# Nanobody edits at the interface with PTS sugar transporter subunit IIA

The target is PTS sugar transporter subunit IIA from an unclassified Luteococcus.

Target sequence, possibly a single domain: MSTVQAPVAGTVRALPGVSDPVFAAEMVGSGAAVEPRPEKQQVTSPMDGTLVKVLPHAFIVHDGTAGVLVHIGINTVTLRGEGFDVLVEEKQQVTAGQPVVGWEPQVAVDHEMDTVVLVCQMETAPGAITPEGVDTEVEQGDPLFTTV

Starting nanobody, numbered sequentially along the chain: QVQLVESGGGLVQAGGSLRLSCAASGRTDSLWYMGWFRQAPGKEREFVAAINTVLGSTYYADSVKGRFTISRDNAKNTVYLQMNSLKPEDTAVYYCAASDSVSAIIRKVSGYDYWGQGTQVTVSS

Backbone model:
Amino acid sequence: MSTVQAPVAGTVRALPGVSDPVFAAEMVGSGAAVEPRPEKQQVTSPMDGTLVKVLPHAFIVHDGTAGVLVHIGINTVTLRGEGFDVLVEEKQQVTAGQPVVGWEPQVAVDHEMDTVVLVCQMETAPGAITPEGVDTEVEQGDPLFTTV
Amino acid sequence: QVQLVESGGGLVQAGGSLRLSCAASGRTDSLWYMGWFRQAPGKEREFVAAINTVLGSTYYADSVKGRFTISRDNAKNTVYLQMNSLKPEDTAVYYCAASDSVSAIIRKVSGYDYWGQGTQVTVSS
Repeated sequence: MSTVQAPVAGTVRALPGVSDPVFAAEMVGSGAAVEPRPEKQQVTSPMDGTLVKVLPHAFIVHDGTAGVLVHIGINTVTLRGEGFDVLVEEKQQVTAGQPVVGWEPQVAVDHEMDTVVLVCQMETAPGAITPEGVDTEVEQGDPLFTTV
Repeated sequence: QVQLVESGGGLVQAGGSLRLSCAASGRTDSLWYMGWFRQAPGKEREFVAAINTVLGSTYYADSVKGRFTISRDNAKNTVYLQMNSLKPEDTAVYYCAASDSVSAIIRKVSGYDYWGQGTQVTVSS
């Protein structure tokens, strides 16, 4: 079990309220969402592990038993990396709080995309995770949930 | 983009085995899922199996569980479908599919962005 930290500061939301119906149904996995602040920022790793996948808009960190997806915005794959600056290499070891992707949320906003940051333990059943502090503010690095 | 090429189809007697291959080329590093669908004459295309290309997790339709195995060659961007204990109702065109969306609905045709041309599997009684 690992503590999953907020990869961005913002307002914590439960997944069922997000605009993508697959994430909202927790079909990718259970977890939390964070509505980020609007400024250019760095998205950090939510836990220690290996970056088993790195894309401009999404990455997975794996601690040996759990894979946690950080997905930056909704439909942002279609930006083809615009607004993102990858700071790491795939397969790299990282620690919780380490910067992974530089991000300019305004690019997504200009394309009318939702900027919510999704944090899911992949392949967990709907409802498996109860996020901490739904509808409250978190700072980057604050606990969101514990892996199951 | 991504191109998918299936191979390995053919005629086989009931109870026999076949192994299908799907080679992916192009921008394969963006893929999250690869899978197999099939379409029998007069029927809609249906899900058979899928694999998460990052985590290696596998998913199967109930009708094929225990008989079919999906696997991936990490080095070649190739996915295999080992089909054992084949039945006449497995007769279909088998399609390889791939998705670059982590939130793909993996059991539905709509979850996949890229498709192969299909390979015929015919199981005689």

All structures and binding effects described here, however plausible, are computed rather than measured.

## CDR3 and its neighboring loops

There is reason to expect that S103Y makes binding much weaker than in the starting design, which serves as the current lead. In the binder's CDR3, Ser103 rests against target Val22 and Phe23, a helical, hydrophobic patch. With tyrosine, the complex has no reliable predicted arrangement. The large ring may be hard to accommodate where serine sits.

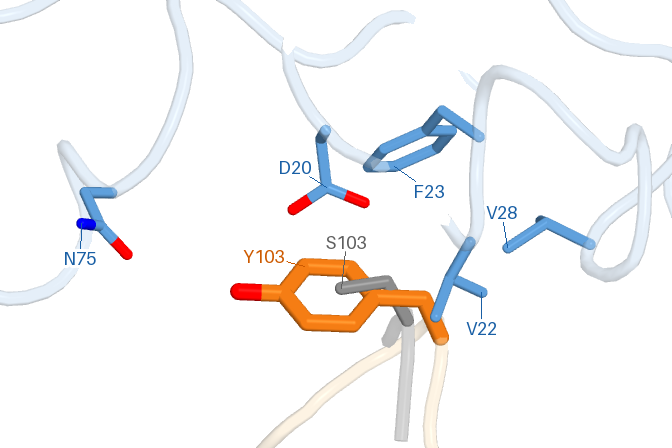
S103Y near target Asp20, Val22 and Phe23, with the old side chain in gray, the new one in orange and target residues in blue. Here and below, any dashes link polar atoms that lie close in one sampled model; the text goes by what most predictions agree on, which may be fewer bonds.

The D29S+S103Y design, set against the current lead, is predicted to bind more weakly. Binder Asp29, in CDR1, hydrogen-bonds to target Lys53 through backbone, a contact serine could in principle preserve. The loss is smaller than with S103Y alone, but the binder again cannot be placed with confidence, so no contact explains the difference.

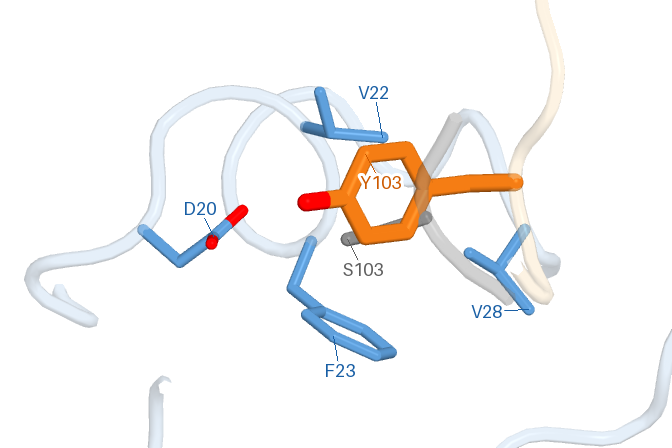
S103Y beside target Asp20, Val22, Phe23 and Val28.

Binding is modelled for W32Y+Y59N, and the pair hurts it. Binder Trp32 in CDR1 lies across target Lys53, Leu55 and Ile60, while binder Tyr59 in CDR2 hydrogen-bonds to target Glu123. Tyrosine offers less hydrophobic surface than tryptophan, and asparagine has a shorter reach than tyrosine. The resulting geometry is uncertain, and either edit could be responsible.

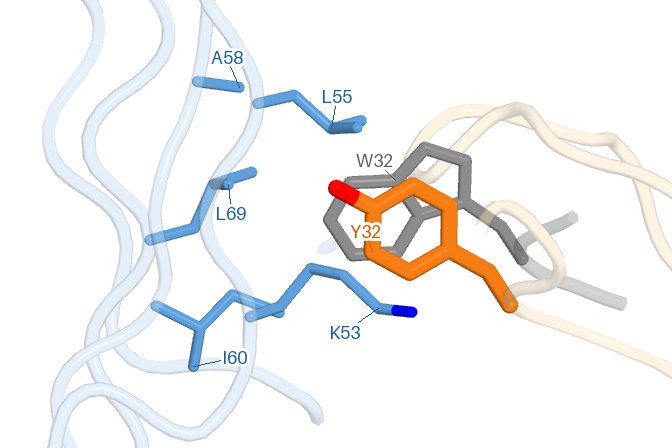
W32Y among target Lys53, Leu55, Ile60 and Leu69.

The D100F design is no different from the current lead in predicted binding, or nearly so. Asp100 in the binder's CDR3 only grazes target Val77, whereas phenylalanine packs against it. The pairing is chemically sensible, but this extra hydrophobic contact apparently adds little, and the edit is not kept.

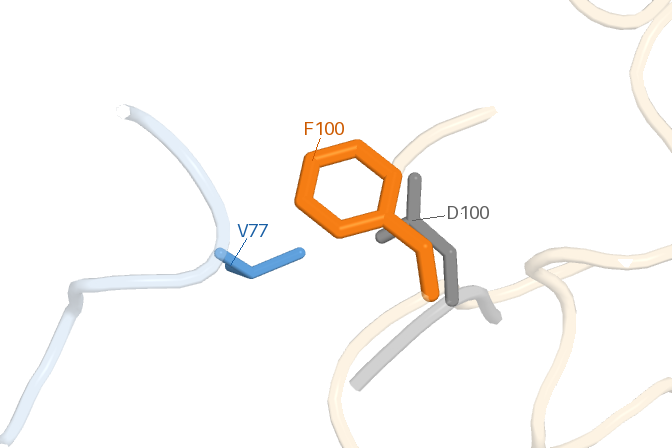
D100F next to target Val77.

N52Y+S103L is expected to weaken binding greatly. Binder Asn52 in CDR2 makes only glancing contact with target Met122 and Glu123, and binder Ser103 lies against target Val22 and Phe23. Both replacements add bulk, and no dependable model of the complex emerges. Poor fit at either site is possible, but their effects cannot be separated.

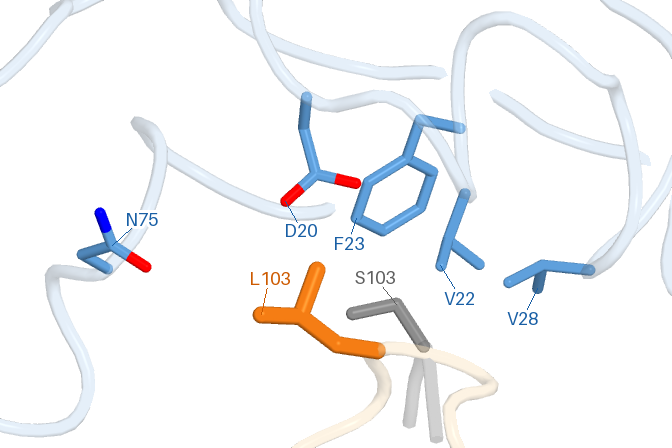
S103L near target Asp20, Val22 and Phe23.

## Around target Glu123 and Lys53

With S57D, the design is computed to bind far more weakly than the current lead. Binder Ser57 in CDR2 hydrogen-bonds to target Glu123. Aspartate removes the hydroxyl donor and would bring a negative charge up to the glutamate. Repulsion is the likely cause, although the new binding geometry is too uncertain to show it.

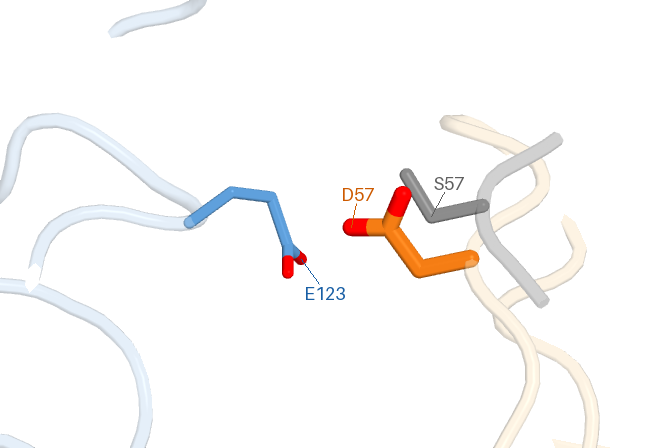
S57D beside target Glu123.

Modelling of L31K indicates that it hurts binding. Position 31 of the binder's CDR1 has only marginal contact with target Lys53, whether it holds leucine or lysine, so the contacts do not explain the loss. A second positive charge nearby may be unfavorable, or leucine may help support the loop.

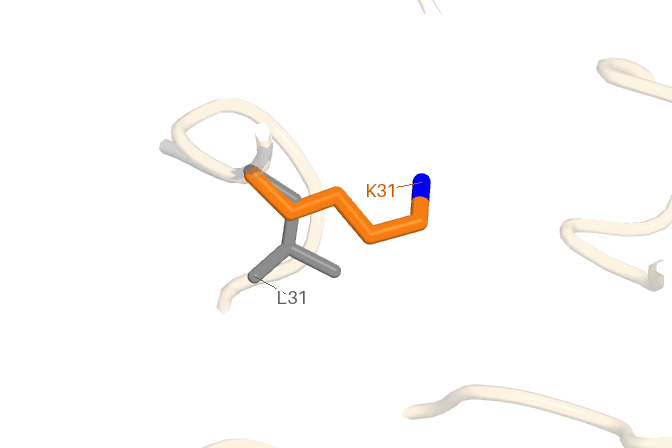
L31K, with no target residue close enough to be drawn.

## The CDR3 contact patch

The S103N design is a stronger predicted binder than the current lead and takes its place. Binder Asn103 retains serine's packing against target Val22 and Phe23 and adds a hydrogen bond to target Asp20. Its amide seems to reach the acidic loop residue while remaining compact enough for the hydrophobic patch.

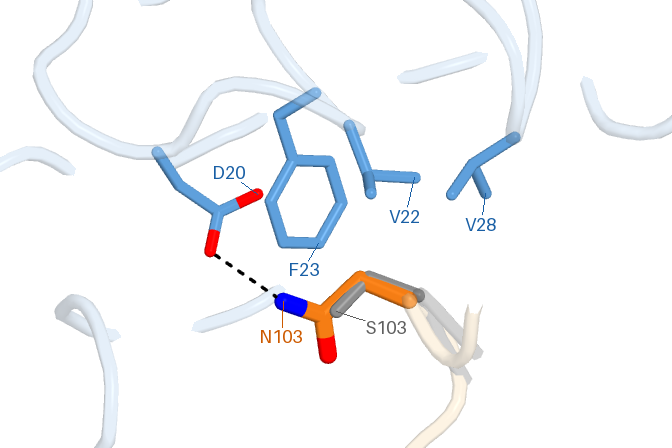
S103N with target Asp20, Val22 and Phe23.

There is reason to expect that V102G makes binding much weaker. Valine at this CDR3 position of the binder packs against Leu69, on a target strand. Glycine removes the side chain and allows more backbone freedom, and the binder no longer settles into a credible pose. Lost packing and a looser loop could both contribute.

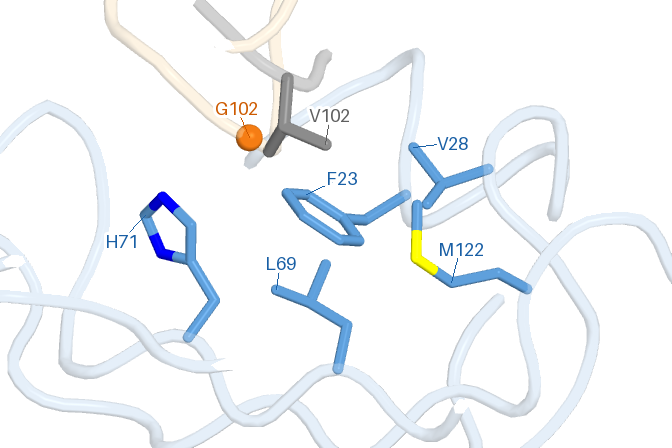
V102G near target Phe23, Leu69 and His71.

The D29K+N103A design and the current lead are predicted to bind about equally. Binder Lys29 preserves the backbone hydrogen bond to target Lys53 despite the charge reversal. Binder Ala103 still contacts target Val22 and Phe23 but cannot hydrogen-bond to Asp20. That loss may be modest in cost or offset by D29K; the pair does not distinguish these readings, and neither edit is kept.

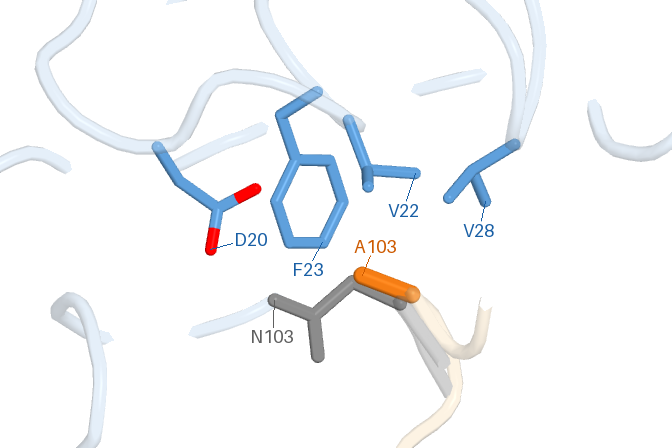
N103A beside target Asp20, Val22 and Phe23.

## CDR2, CDR1 and the interface rim

Binding is modelled for N52L, which helps it greatly, and this design becomes the current lead. Where binder Asn52 only brushes target Met122, leucine packs against it, plausibly because a medium-sized aliphatic side chain suits the nonpolar methionine.

The interface also shifts elsewhere. Binder Leu31 gains a backbone hydrogen bond to target Lys53, and binder Trp32 reaches target Leu69. Less favorably, binder Ile105 leaves target Val22, and binder Arg27 approaches the like-charged target Arg80. The gain may therefore reflect a reseating of the nanobody as well as the local contact.

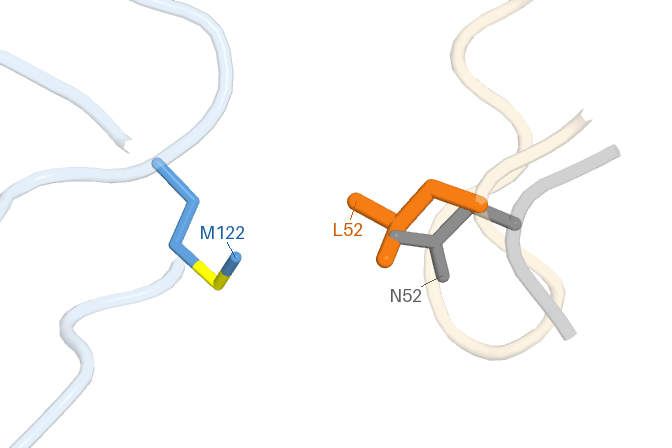
N52L against target Met122.

The L31I+A104L design is a far weaker binder than the current lead in the predictions. Binder Leu31 now hydrogen-bonds through backbone to target Lys53, and Ala104 in the binder's CDR3 just skims target Val22. Isoleucine branches close to the backbone and might disturb CDR1, while leucine adds bulk to CDR3. With no trustworthy pose, the loss cannot be assigned to either.

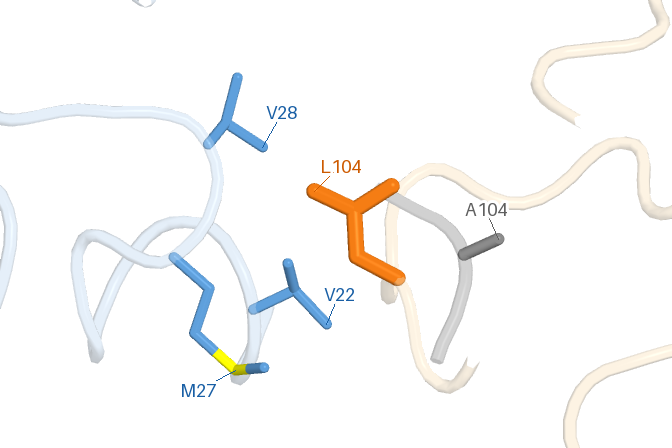
A104L near target Val22, Met27 and Val28.

S30W+G56H is expected to strengthen binding, and both edits pass into the current lead. In CDR1, binder Ser30 has only slight contact with target Lys53 and Leu55, whereas tryptophan spreads over target Leu55, Pro56, His57, Val77 and Arg80. A broad ring seems well suited to this mix of aliphatic and flat side chains. In CDR2, binder Gly56 hardly meets target Glu123, while His56 forms a backbone hydrogen bond to it.

Binder Val102 also picks up target Phe23, and binder Asn103 packs against target Asp20, although binder Val54 loses target Lys53. Neither edit is tested alone, so the credit belongs to the pair.

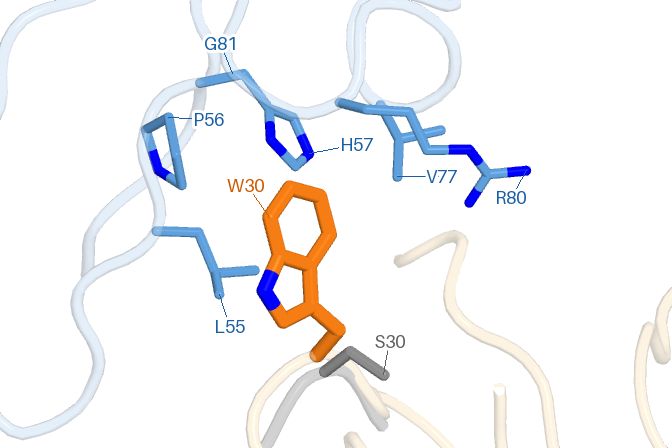
S30W over target Leu55, Pro56, His57, Val77 and Arg80.

## CDR3 and CDR2 packing

With N103Y, the design is computed to bind more weakly than the current lead. Binder Tyr103 has a defined position in this background, keeping the packing against target Asp20, Val22 and Phe23 and hydrogen-bonding to both the backbone and side chain of target Asn75. However, asparagine's hydrogen bond to Asp20 is gone, and binder Val102 loses target Phe23. The ring may gain its contacts at the expense of the loop's fit.

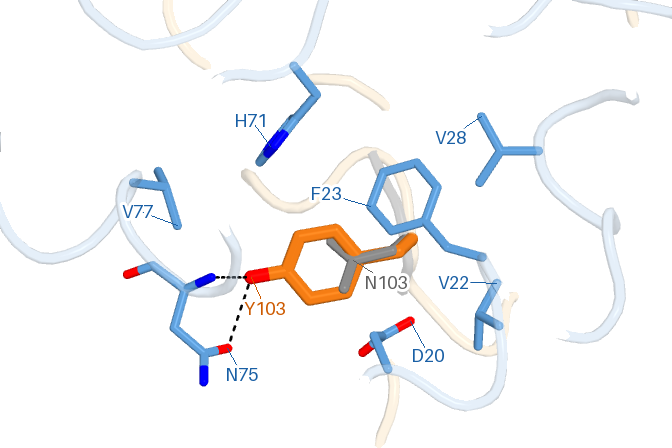
N103Y among target Asp20, Val22, Phe23 and Asn75.

Modelling of L55F+V102P indicates that the pair hurts binding severely. Binder Leu55 in CDR2 packs against target Met122 and Glu123; phenylalanine keeps these and extends to target Val52, Ile60, His62 and Gly67. Proline at binder position 102 retains target Leu69 but exchanges Phe23 for His71.

Nearby, binder Trp32 gains target Met122, binder Val54 moves from target Val52 to Lys53 and Ile60, and binder Ser57 stops packing against target Glu123. The ring may displace CDR2, or proline may distort CDR3. Whichever edit is responsible, a broader set of contacts does not ensure better predicted binding.

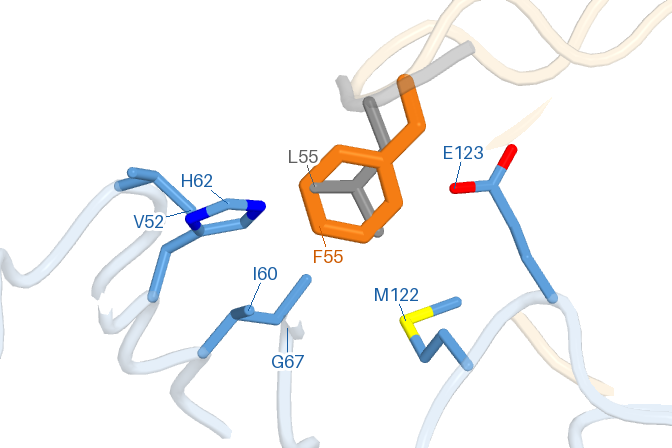
L55F among target Val52, Ile60, His62, Met122 and Glu123.

The A104L design is a weaker predicted binder than the current lead. Binder Leu104, like the alanine it replaces, only skims target Val22, so its extra bulk brings no real packing. Binder Val54 regains target Lys53, but binder Val102 loses target Phe23, suggesting an unfavorable shift in CDR3. This edit may thus also account for part of the earlier loss with L31I+A104L.

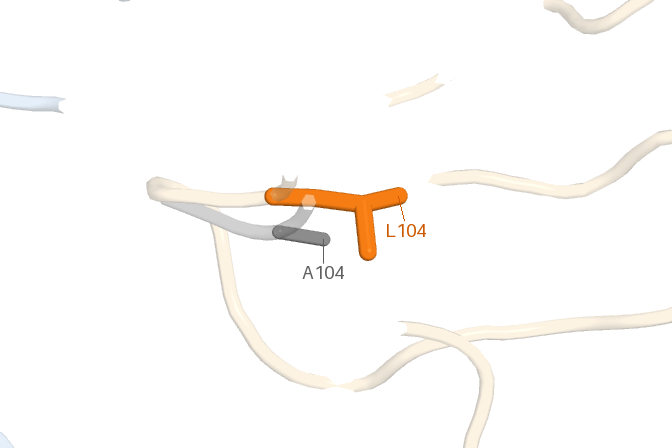
A104L, with no target residue near enough to be drawn.

## The complete interface

The best design overall carries S30W+N52L+G56H+S103N. It is predicted to bind far more strongly than the starting nanobody, and its interface is modelled with confidence.

Sequence of this design: QVQLVESGGGLVQAGGSLRLSCAASGRTDWLWYMGWFRQAPGKEREFVAAILTVLHSTYYADSVKGRFTISRDNAKNTVYLQMNSLKPEDTAVYYCAASDSVNAIIRKVSGYDYWGQGTQVTVSS

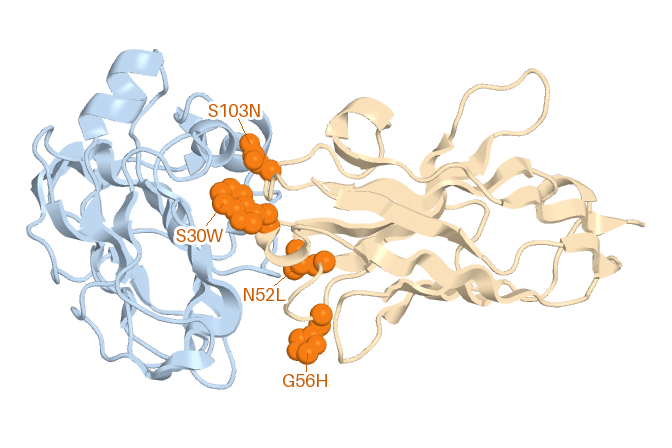
The whole final complex, with the target in pale blue, the binder in pale orange and side chains that differ from the start as orange spheres.

Against this target, the predictions favor hydrophobic packing from all three CDRs, supported by hydrogen bonds to Asp20, Lys53 and Glu123. In CDR1, they favor large aromatics: binder Trp30 covers target Leu55 through His57, along with Val77 and Arg80, and binder Trp32 covers target Lys53, Leu55, Ile60 and Leu69. Binder positions 29 and 31 hold target Lys53 through backbone hydrogen bonds, with leucine preferred to lysine at 31.

In CDR2, the clearest predicted gain comes from an aliphatic Leu52 facing target Met122, accompanied by binder Leu55 on the same residue and binder Val54 on target Val52. Target Glu123 is served by a neutral donor, binder Ser57, and a backbone hydrogen bond from binder His56. In CDR3, the predictions favor a compact hydrophobic Val102 against target Phe23 and Leu69, a modest polar Asn103 that reaches target Asp20 while packing on Val22 and Phe23, and a small residue at 104.

On the binder, they disfavor a negative charge at 57, glycine at 102, tyrosine at 103 and leucine at 104. The pairs W32Y+Y59N, N52Y+S103L, L31I+A104L and L55F+V102P also fare poorly, without showing each edit's share. Added bulk appears worthwhile only where it finds a complementary surface and leaves neighboring contacts largely in place.